# Shaping a minibinder against UPF0235 protein DFP90_10810

The starting design is a 92-residue helical minibinder that lies against its target mainly through its second helix. The target is UPF0235 protein DFP90_10810, from Alphaproteobacteria. All structures and binding outcomes here come from computer models of the two proteins together, and none is measured.

Target sequence: MPVKPVCDGIHLFLRVTPKASANRLRSVELDGAGQARLKIQVTAPPEGGKANAAVIKLLSKALGIGKTSLRVVSGQTDRHKMLHIAGEPAEREKLIRDLLRENHV

Starting design: SEEEKRKIMREMRRILRRVWRVLKKYSKKIPENPAVYLQFETWLLAFEIDVARVGERAGKYSVKELRKKLKTVKKDASKIEKKLLEAIRKNQ

The two are predicted to dock like this:
Amino acid sequence: MPVKPVCDGIHLFLRVTPKASANRLRSVELDGAGQARLKIQVTAPPEGGKANAAVIKLLSKALGIGKTSLRVVSGQTDRHKMLHIAGEPAEREKLIRDLLRENHV
Amino acid sequence: SEEEKRKIMREMRRILRRVWRVLKKYSKKIPENPAVYLQFETWLLAFEIDVARVGERAGKYSVKELRKKLKTVKKDASKIEKKLLEAIRKNQ
């Protein structure tokens, strides 16, 4: 699971590919440090925070939660990003688990 | 009607421009915490993507559906403005 519970939500670990042909959830893969990451591609370009905004929009829609419940907490300009998802940690983790199952990830 | 749909879309864009102006006006009050500015900027960009998508597809929506989306835009904008004001208070 690319998720870690924290006191006011979860951290979600991503690898983001900008300038792709479609907005899509791809897979869960381990990075070089053994951290599981959800691979996401977005059509938005990387500059000007556009890719980050597209990721928040995609995940907000996919999880059925408000955009302001998601924020980028590290990797603002890096393909490896960490998001904070506000809410009850077990509930948010279940949302991610269900999302991964629905998308065969 | 098509005129009513155009009015709804203009209102959505007006709301987004208003929140951008608020963020810009208060950017000097939160420069000691640039991560807060980037957080709000990212949220606003995500809302701009939503509104642009609604505009692309406006012909496919009924007026009732567009009014529902406008209600969501108003709620989201209000939430961002509220969070921005709180962030400003915490940094004063």

Along the binder's second helix, Gln39 rests against target Arg71, and Thr42 against target Asn52. Binder Trp43 lies against target Ile56 and Thr68 and hydrogen-bonds to the backbone of Lys67 and Leu70. Binder Ala46, Phe47 and Ile49 together cover target Ala53, Ala54, Lys57 and Lys67, while binder Asp50 forms salt bridges with both lysines. From the third helix, binder Lys83 reaches target Thr68.

## Candidate 1: binder positions 39, 47 and 49

With arginine in place of Gln39, leucine in place of Phe47 and arginine in place of Ile49, the binder is far less likely to bind than the starting design, by the model. No reliable arrangement emerges. The original residues touch target Arg71, Lys67 and Lys57, so repulsion of the new arginines is plausible, though the mutations cannot be judged separately.

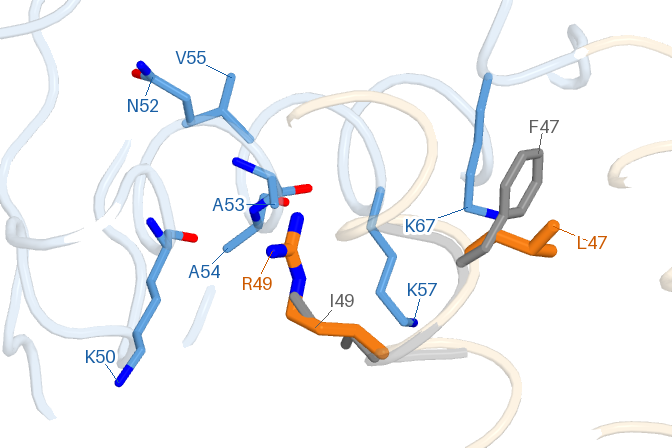
Arginine at 49 and leucine at 47, overlaid on the earlier pose near target Ala53, Lys57 and Lys67, with old side chains gray, new ones orange and target residues blue. Each close-up shows one of several predicted models, with close polar atoms joined by dashes; only those that persist from model to model count as bonds in the text.

## Candidate 2: binder position 39

Isoleucine in place of Gln39 makes binding less likely, by the model, and leaves the binder's placement uncertain. Glutamine lies against target Arg71. Isoleucine is shorter and branches next to the backbone, so it may follow that long side chain less easily.

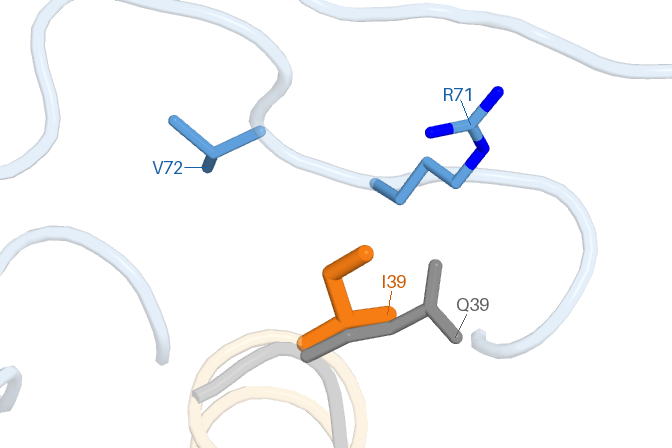
Isoleucine at 39, overlaid on the earlier pose near target Arg71 and Val72.

## Candidate 3: binder position 79

Serine in place of Lys79, on the third helix, gives a design the model finds more likely to bind. Lysine only grazes target Thr68, whereas serine hydrogen-bonds to it, and binder Leu38 gains contact with target Gln76. A short hydroxyl side chain probably suits threonine better than a long, charged one. This becomes the best design so far.

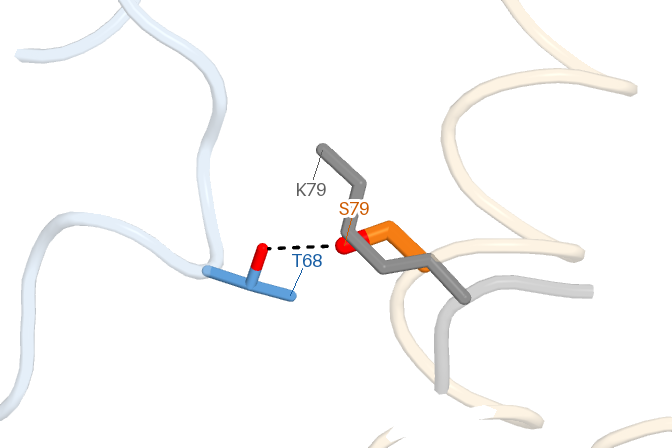
Serine at 79 beside target Thr68.

## Candidate 4: binder positions 46 and 49

Isoleucine in place of Ala46, with methionine in place of Ile49, leaves the binder much less likely to bind, by the model, and without a dependable pose. Binder Ala46 sits against target Ala53 and Lys67, where a larger side chain may not fit. The pair cannot show what methionine does beside target Lys57.

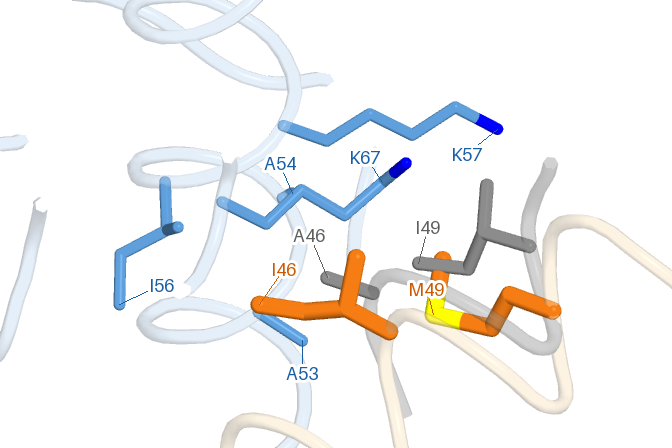
Isoleucine at 46 and methionine at 49 near target Ala53, Ala54, Lys57 and Lys67.

## Candidate 5: binder position 42

With isoleucine in place of Thr42, the binder is about as likely to bind as the best design so far, by the model. Both side chains branch near the backbone and touch target Asn52 and Ala53, suggesting that threonine's hydroxyl is dispensable. Threonine stays.

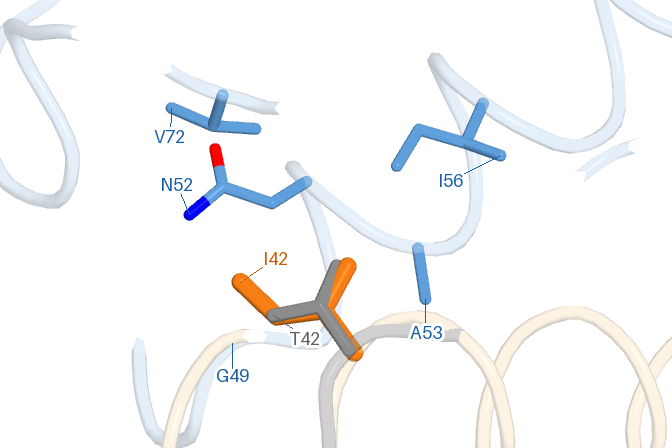
Isoleucine at 42 near target Asn52, Ala53 and Ile56.

## Candidate 6: binder position 53

Glutamate in place of Arg53 makes the binder more likely to bind, by the model. Arginine brushes target Lys57, bringing positive charges together, while glutamate forms a salt bridge with it. Exchanging repulsion for attraction probably explains the gain, and glutamate is carried forward with Ser79.

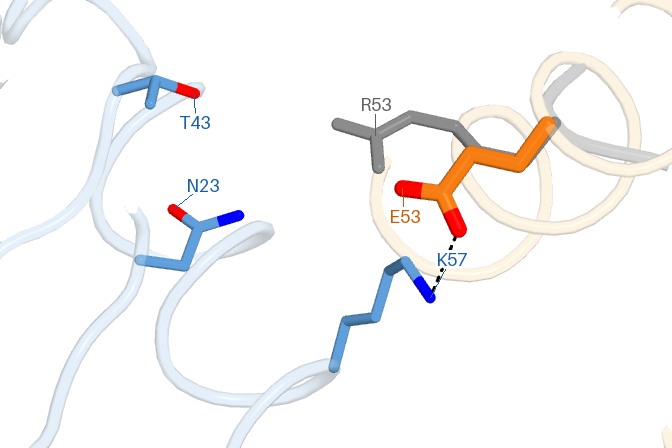
Glutamate at 53 with target Lys57.

## Candidate 7: binder positions 49, 53 and 80

This candidate has arginine in place of Ile49, alanine in place of Glu53 and phenylalanine in place of Ile80. By the model it is far less likely to bind, and its position is unresolved. Beside target Lys57, it removes a salt-bridge partner and adds positive charge. It also adds bulk where binder Ile80 skims target Thr68. Any of these could contribute.

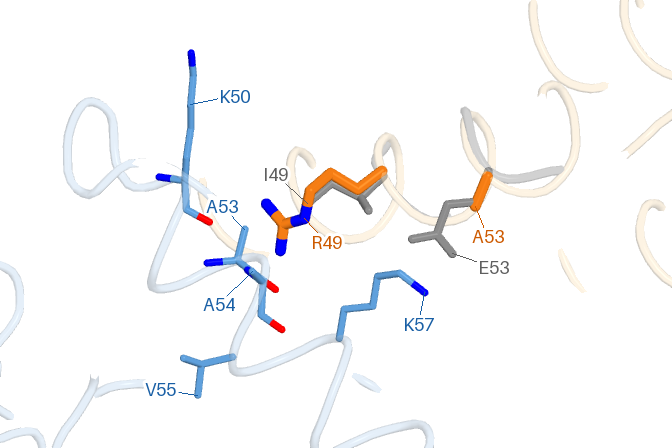
Arginine at 49 and alanine at 53, overlaid on the earlier pose near target Lys50, Ala53 and Lys57.

## Candidate 8: binder positions 45 and 47

Given alanine in place of Leu45 and histidine in place of Phe47, the model finds binding much less likely. Leucine's contact with target Gly49 gives way to a faint one with Ala53. Histidine sits more firmly against target Lys67 than phenylalanine does, but the third helix loses its hold: binder Asp76 no longer pairs with Lys67, and binder Ser79 and Lys83 leave target Thr68. One closer contact seemingly cannot offset those losses.

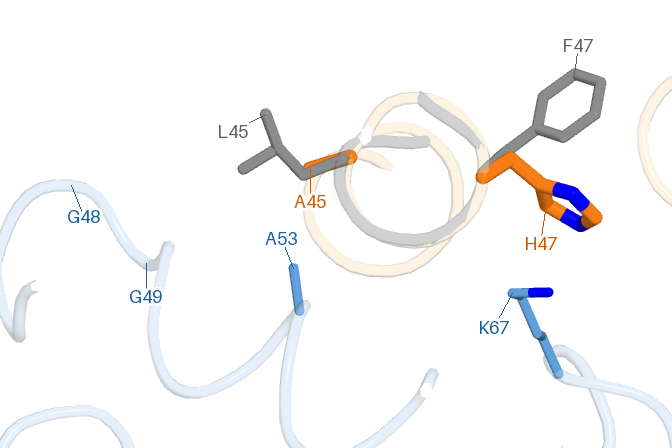
Alanine at 45 and histidine at 47 near target Gly49, Ala53 and Lys67.

## Candidate 9: binder positions 53 and 55

Arginine in place of Glu53, together with isoleucine in place of Gly55, makes binding far less likely, by the model. The salt bridge to target Lys57 becomes a meeting of like charges, although binder Ala46 gains contact with target Ile56. Binder position 55 makes no lasting target contact either way. The charge reversal is the evident suspect, but isoleucine could also disturb the binder's own fold.

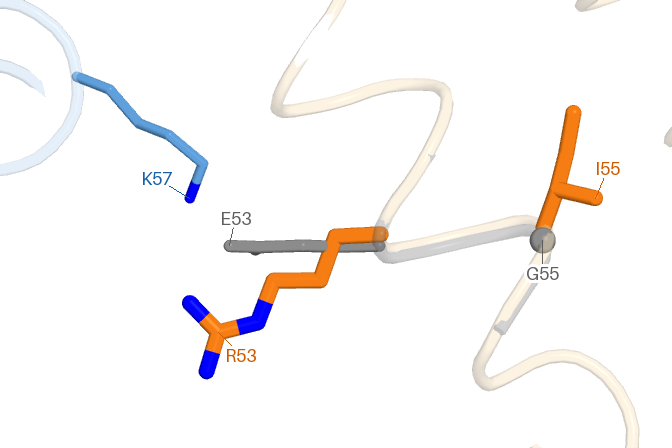
Arginine at 53 and isoleucine at 55, shown with target Lys57.

## Candidate 10: binder position 46

With proline in place of Ala46, the design is much less likely to bind, by the model, which cannot place it with confidence. Alanine favors a helix and fits against target Ala53 and Lys67. Proline lacks the backbone hydrogen a helix needs and probably distorts the middle of the binding surface.

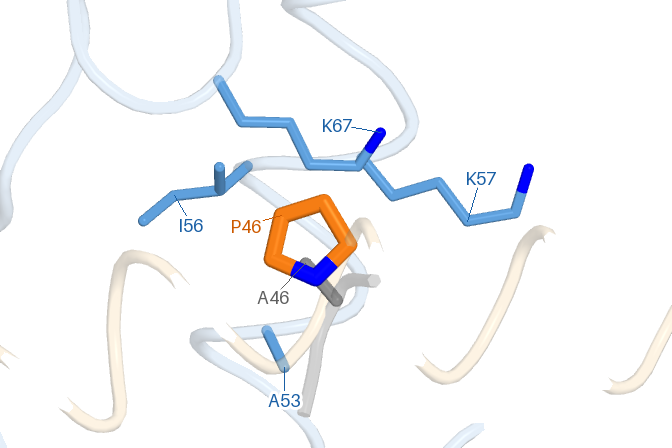
Proline at 46, overlaid on the earlier pose near target Ala53, Ile56 and Lys67.

## Candidate 11: binder positions 45, 50 and 53

Phenylalanine in place of Leu45, glutamate in place of Asp50 and leucine in place of Glu53 yield a binder the model rates far less likely to bind. Phenylalanine trades leucine's contact with target Gly49 for glancing ones with Gly48 and Ala53. Glutamate still pairs with target Lys67 but merely rests against Lys57, which the new leucine only grazes. Leaving Lys57 without a salt bridge is a likely cost.

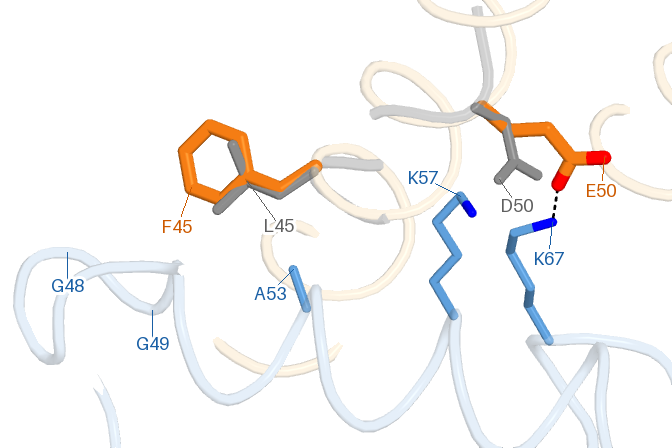
Glutamate at 50 and phenylalanine at 45 near target Gly49, Lys57 and Lys67.

## Candidate 12: binder positions 43, 50 and 53

Here the binder takes phenylalanine in place of Trp43, glutamate in place of Asp50 and aspartate in place of Glu53. By the model, binding is much less likely, with no settled pose. Phenylalanine lacks the ring NH that tryptophan can offer the target's backbone, and the acid swaps preserve charge but alter the reach toward target Lys57 and Lys67. Conservative mutations can evidently be costly in combination.

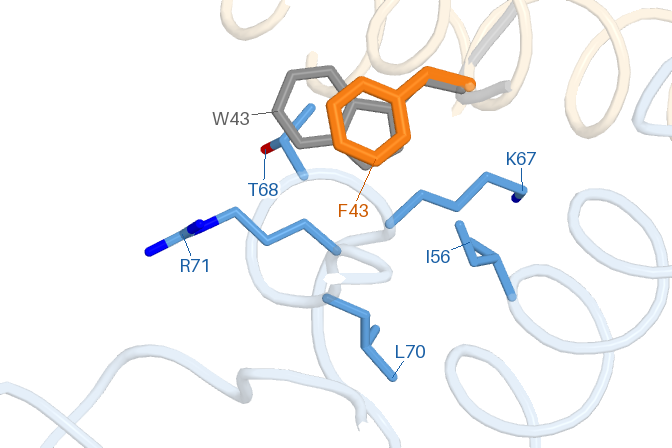
Phenylalanine at 43 near target Ile56, Lys67, Thr68 and Leu70.

## Candidate 13: binder positions 46 and 50

Combining isoleucine in place of Ala46 with glutamate in place of Asp50 makes the binder far less likely to bind, by the model, and its placement unreliable. Both original residues meet target Lys67, so enlarging them may crowd it. Each mutation has appeared in an earlier setback, but neither alone.

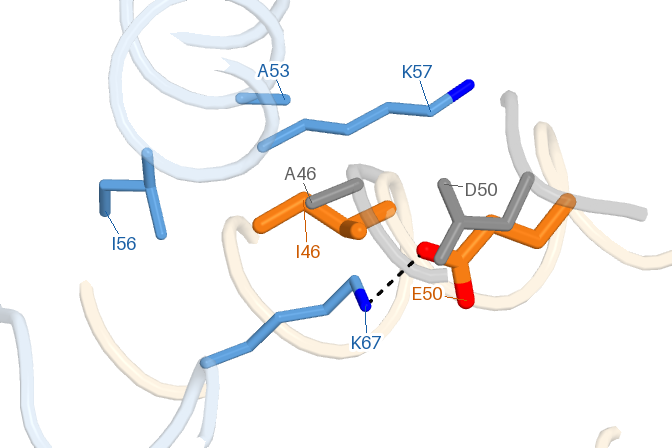
Isoleucine at 46 and glutamate at 50 near target Ala53, Lys57 and Lys67.

## Candidate 14: binder position 42

Isoleucine in place of Thr42, now alongside binder Glu53, leaves the likelihood of binding essentially unchanged, by the model. Isoleucine keeps the contacts with target Asn52 and Ala53 and also reaches Ile56. The extra hydrophobic contact brings no apparent benefit, so threonine remains.

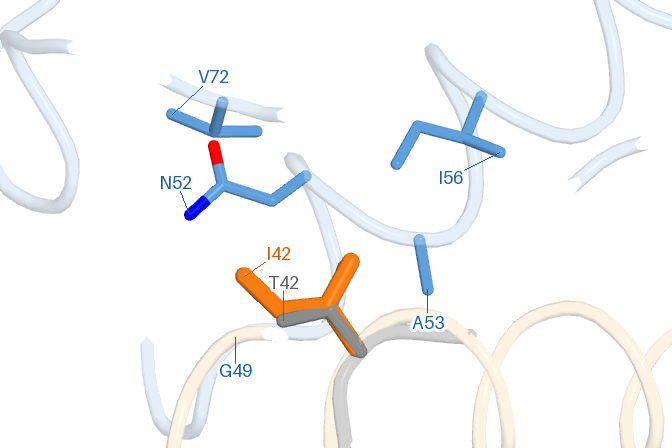
Isoleucine at 42 beside target Asn52, Ala53 and Ile56.

## Candidate 15: binder positions 38, 47 and 49

With isoleucine in place of Leu38, alanine in place of Phe47 and valine in place of Ile49, the design is more likely to bind, by the model. Isoleucine's contact with target Gln76 is lighter than leucine's, and alanine skims target Lys67 much as phenylalanine does. Valine keeps target Lys57 but loses Ala53. These thinner contacts do not explain the gain, but all three mutations enter the best design so far.

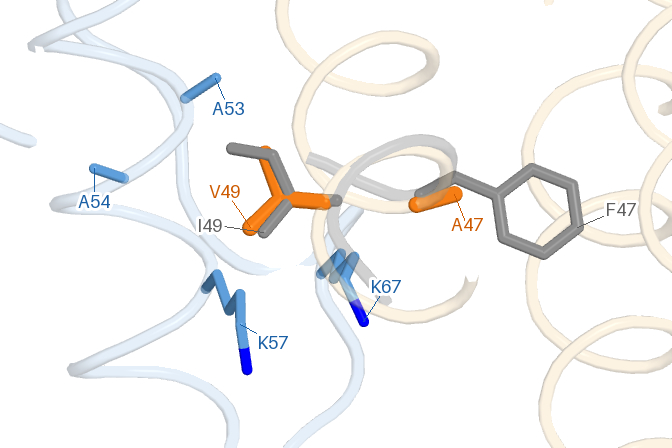
Valine at 49 and alanine at 47 near target Ala53, Lys57 and Lys67.

## Candidate 16: binder positions 38 and 39

Valine in place of Ile38 and arginine in place of Gln39 make binding much less likely, by the model, and no trustworthy pose results. Binder Ile38 has only a slight contact with target Gln76 to lose. Arginine, as in candidate 1, would put positive charge beside target Arg71, which seems the likelier cause.

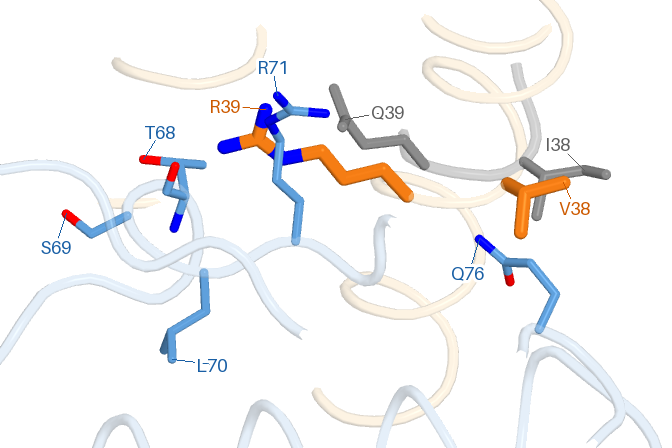
Arginine at 39 and valine at 38, overlaid on the earlier pose near target Arg71 and Gln76.

## Candidate 17: binder positions 39 and 49

Methionine in place of both Gln39 and Val49 makes the binder more likely to bind, by the model. At 39 it preserves the contact with target Arg71. At 49, where valine meets only target Lys57, it spreads across Lys50, Ala53, Ala54 and Lys57. A flexible, uncharged chain suits alanines and the hydrocarbon stems of lysines, though the credit cannot be divided between the mutations. Both are kept, and methionine's fit at 49 points toward Ile46 as the trouble in candidate 4.

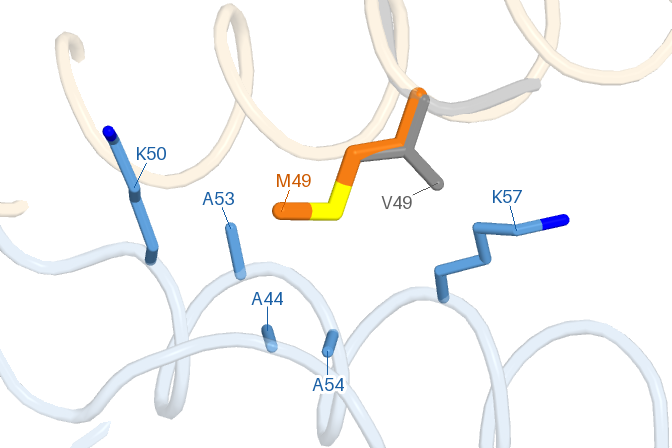
Methionine at 49 among target Lys50, Ala53, Ala54 and Lys57.

## The final design and what the target wants

Candidate 17 is the best overall, carrying Ile38, Met39, Ala47, Met49, Glu53 and Ser79. By the model, it is far more likely to bind than the starting design, and its interface is predicted with confidence.

Final design: SEEEKRKIMREMRRILRRVWRVLKKYSKKIPENPAVYIMFETWLLAAEMDVAEVGERAGKYSVKELRKKLKTVKKDASSIEKKLLEAIRKNQ

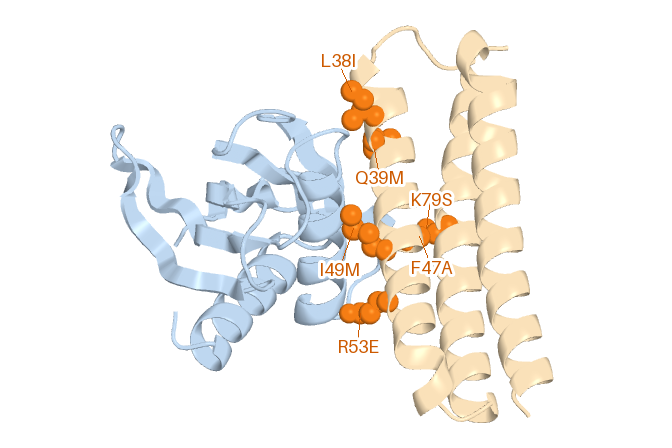
The final complex, with the target pale blue, the binder pale orange and side chains that differ from the start as orange spheres.

The predictions favor an uncharged contact patch bordered by acids. Binder Trp43 lies against target Ile56 and Thr68 and hydrogen-bonds to the nearby backbone, while small, helix-friendly Ala46 fits against target Ala53, Ile56 and Lys67. Long, uncharged, unbranched side chains suit binder position 39, beside target Arg71, and 49, across the target's helix. Binder position 42 accepts threonine or isoleucine, and 47 needs no aromatic ring.

Around that patch, the favored design pairs binder Asp50 and Glu53 with target Lys57, and binder Asp50 and Asp76 with target Lys67. Binder Ser79 and Lys83 hold target Thr68.

The predictions argue against arginine at binder position 53, isoleucine at 39 and proline at 46. On weaker evidence, from combined mutations only, they also discourage arginine at 39 or 49, added bulk at 46, lengthening Asp50, and replacing Trp43 or Leu45.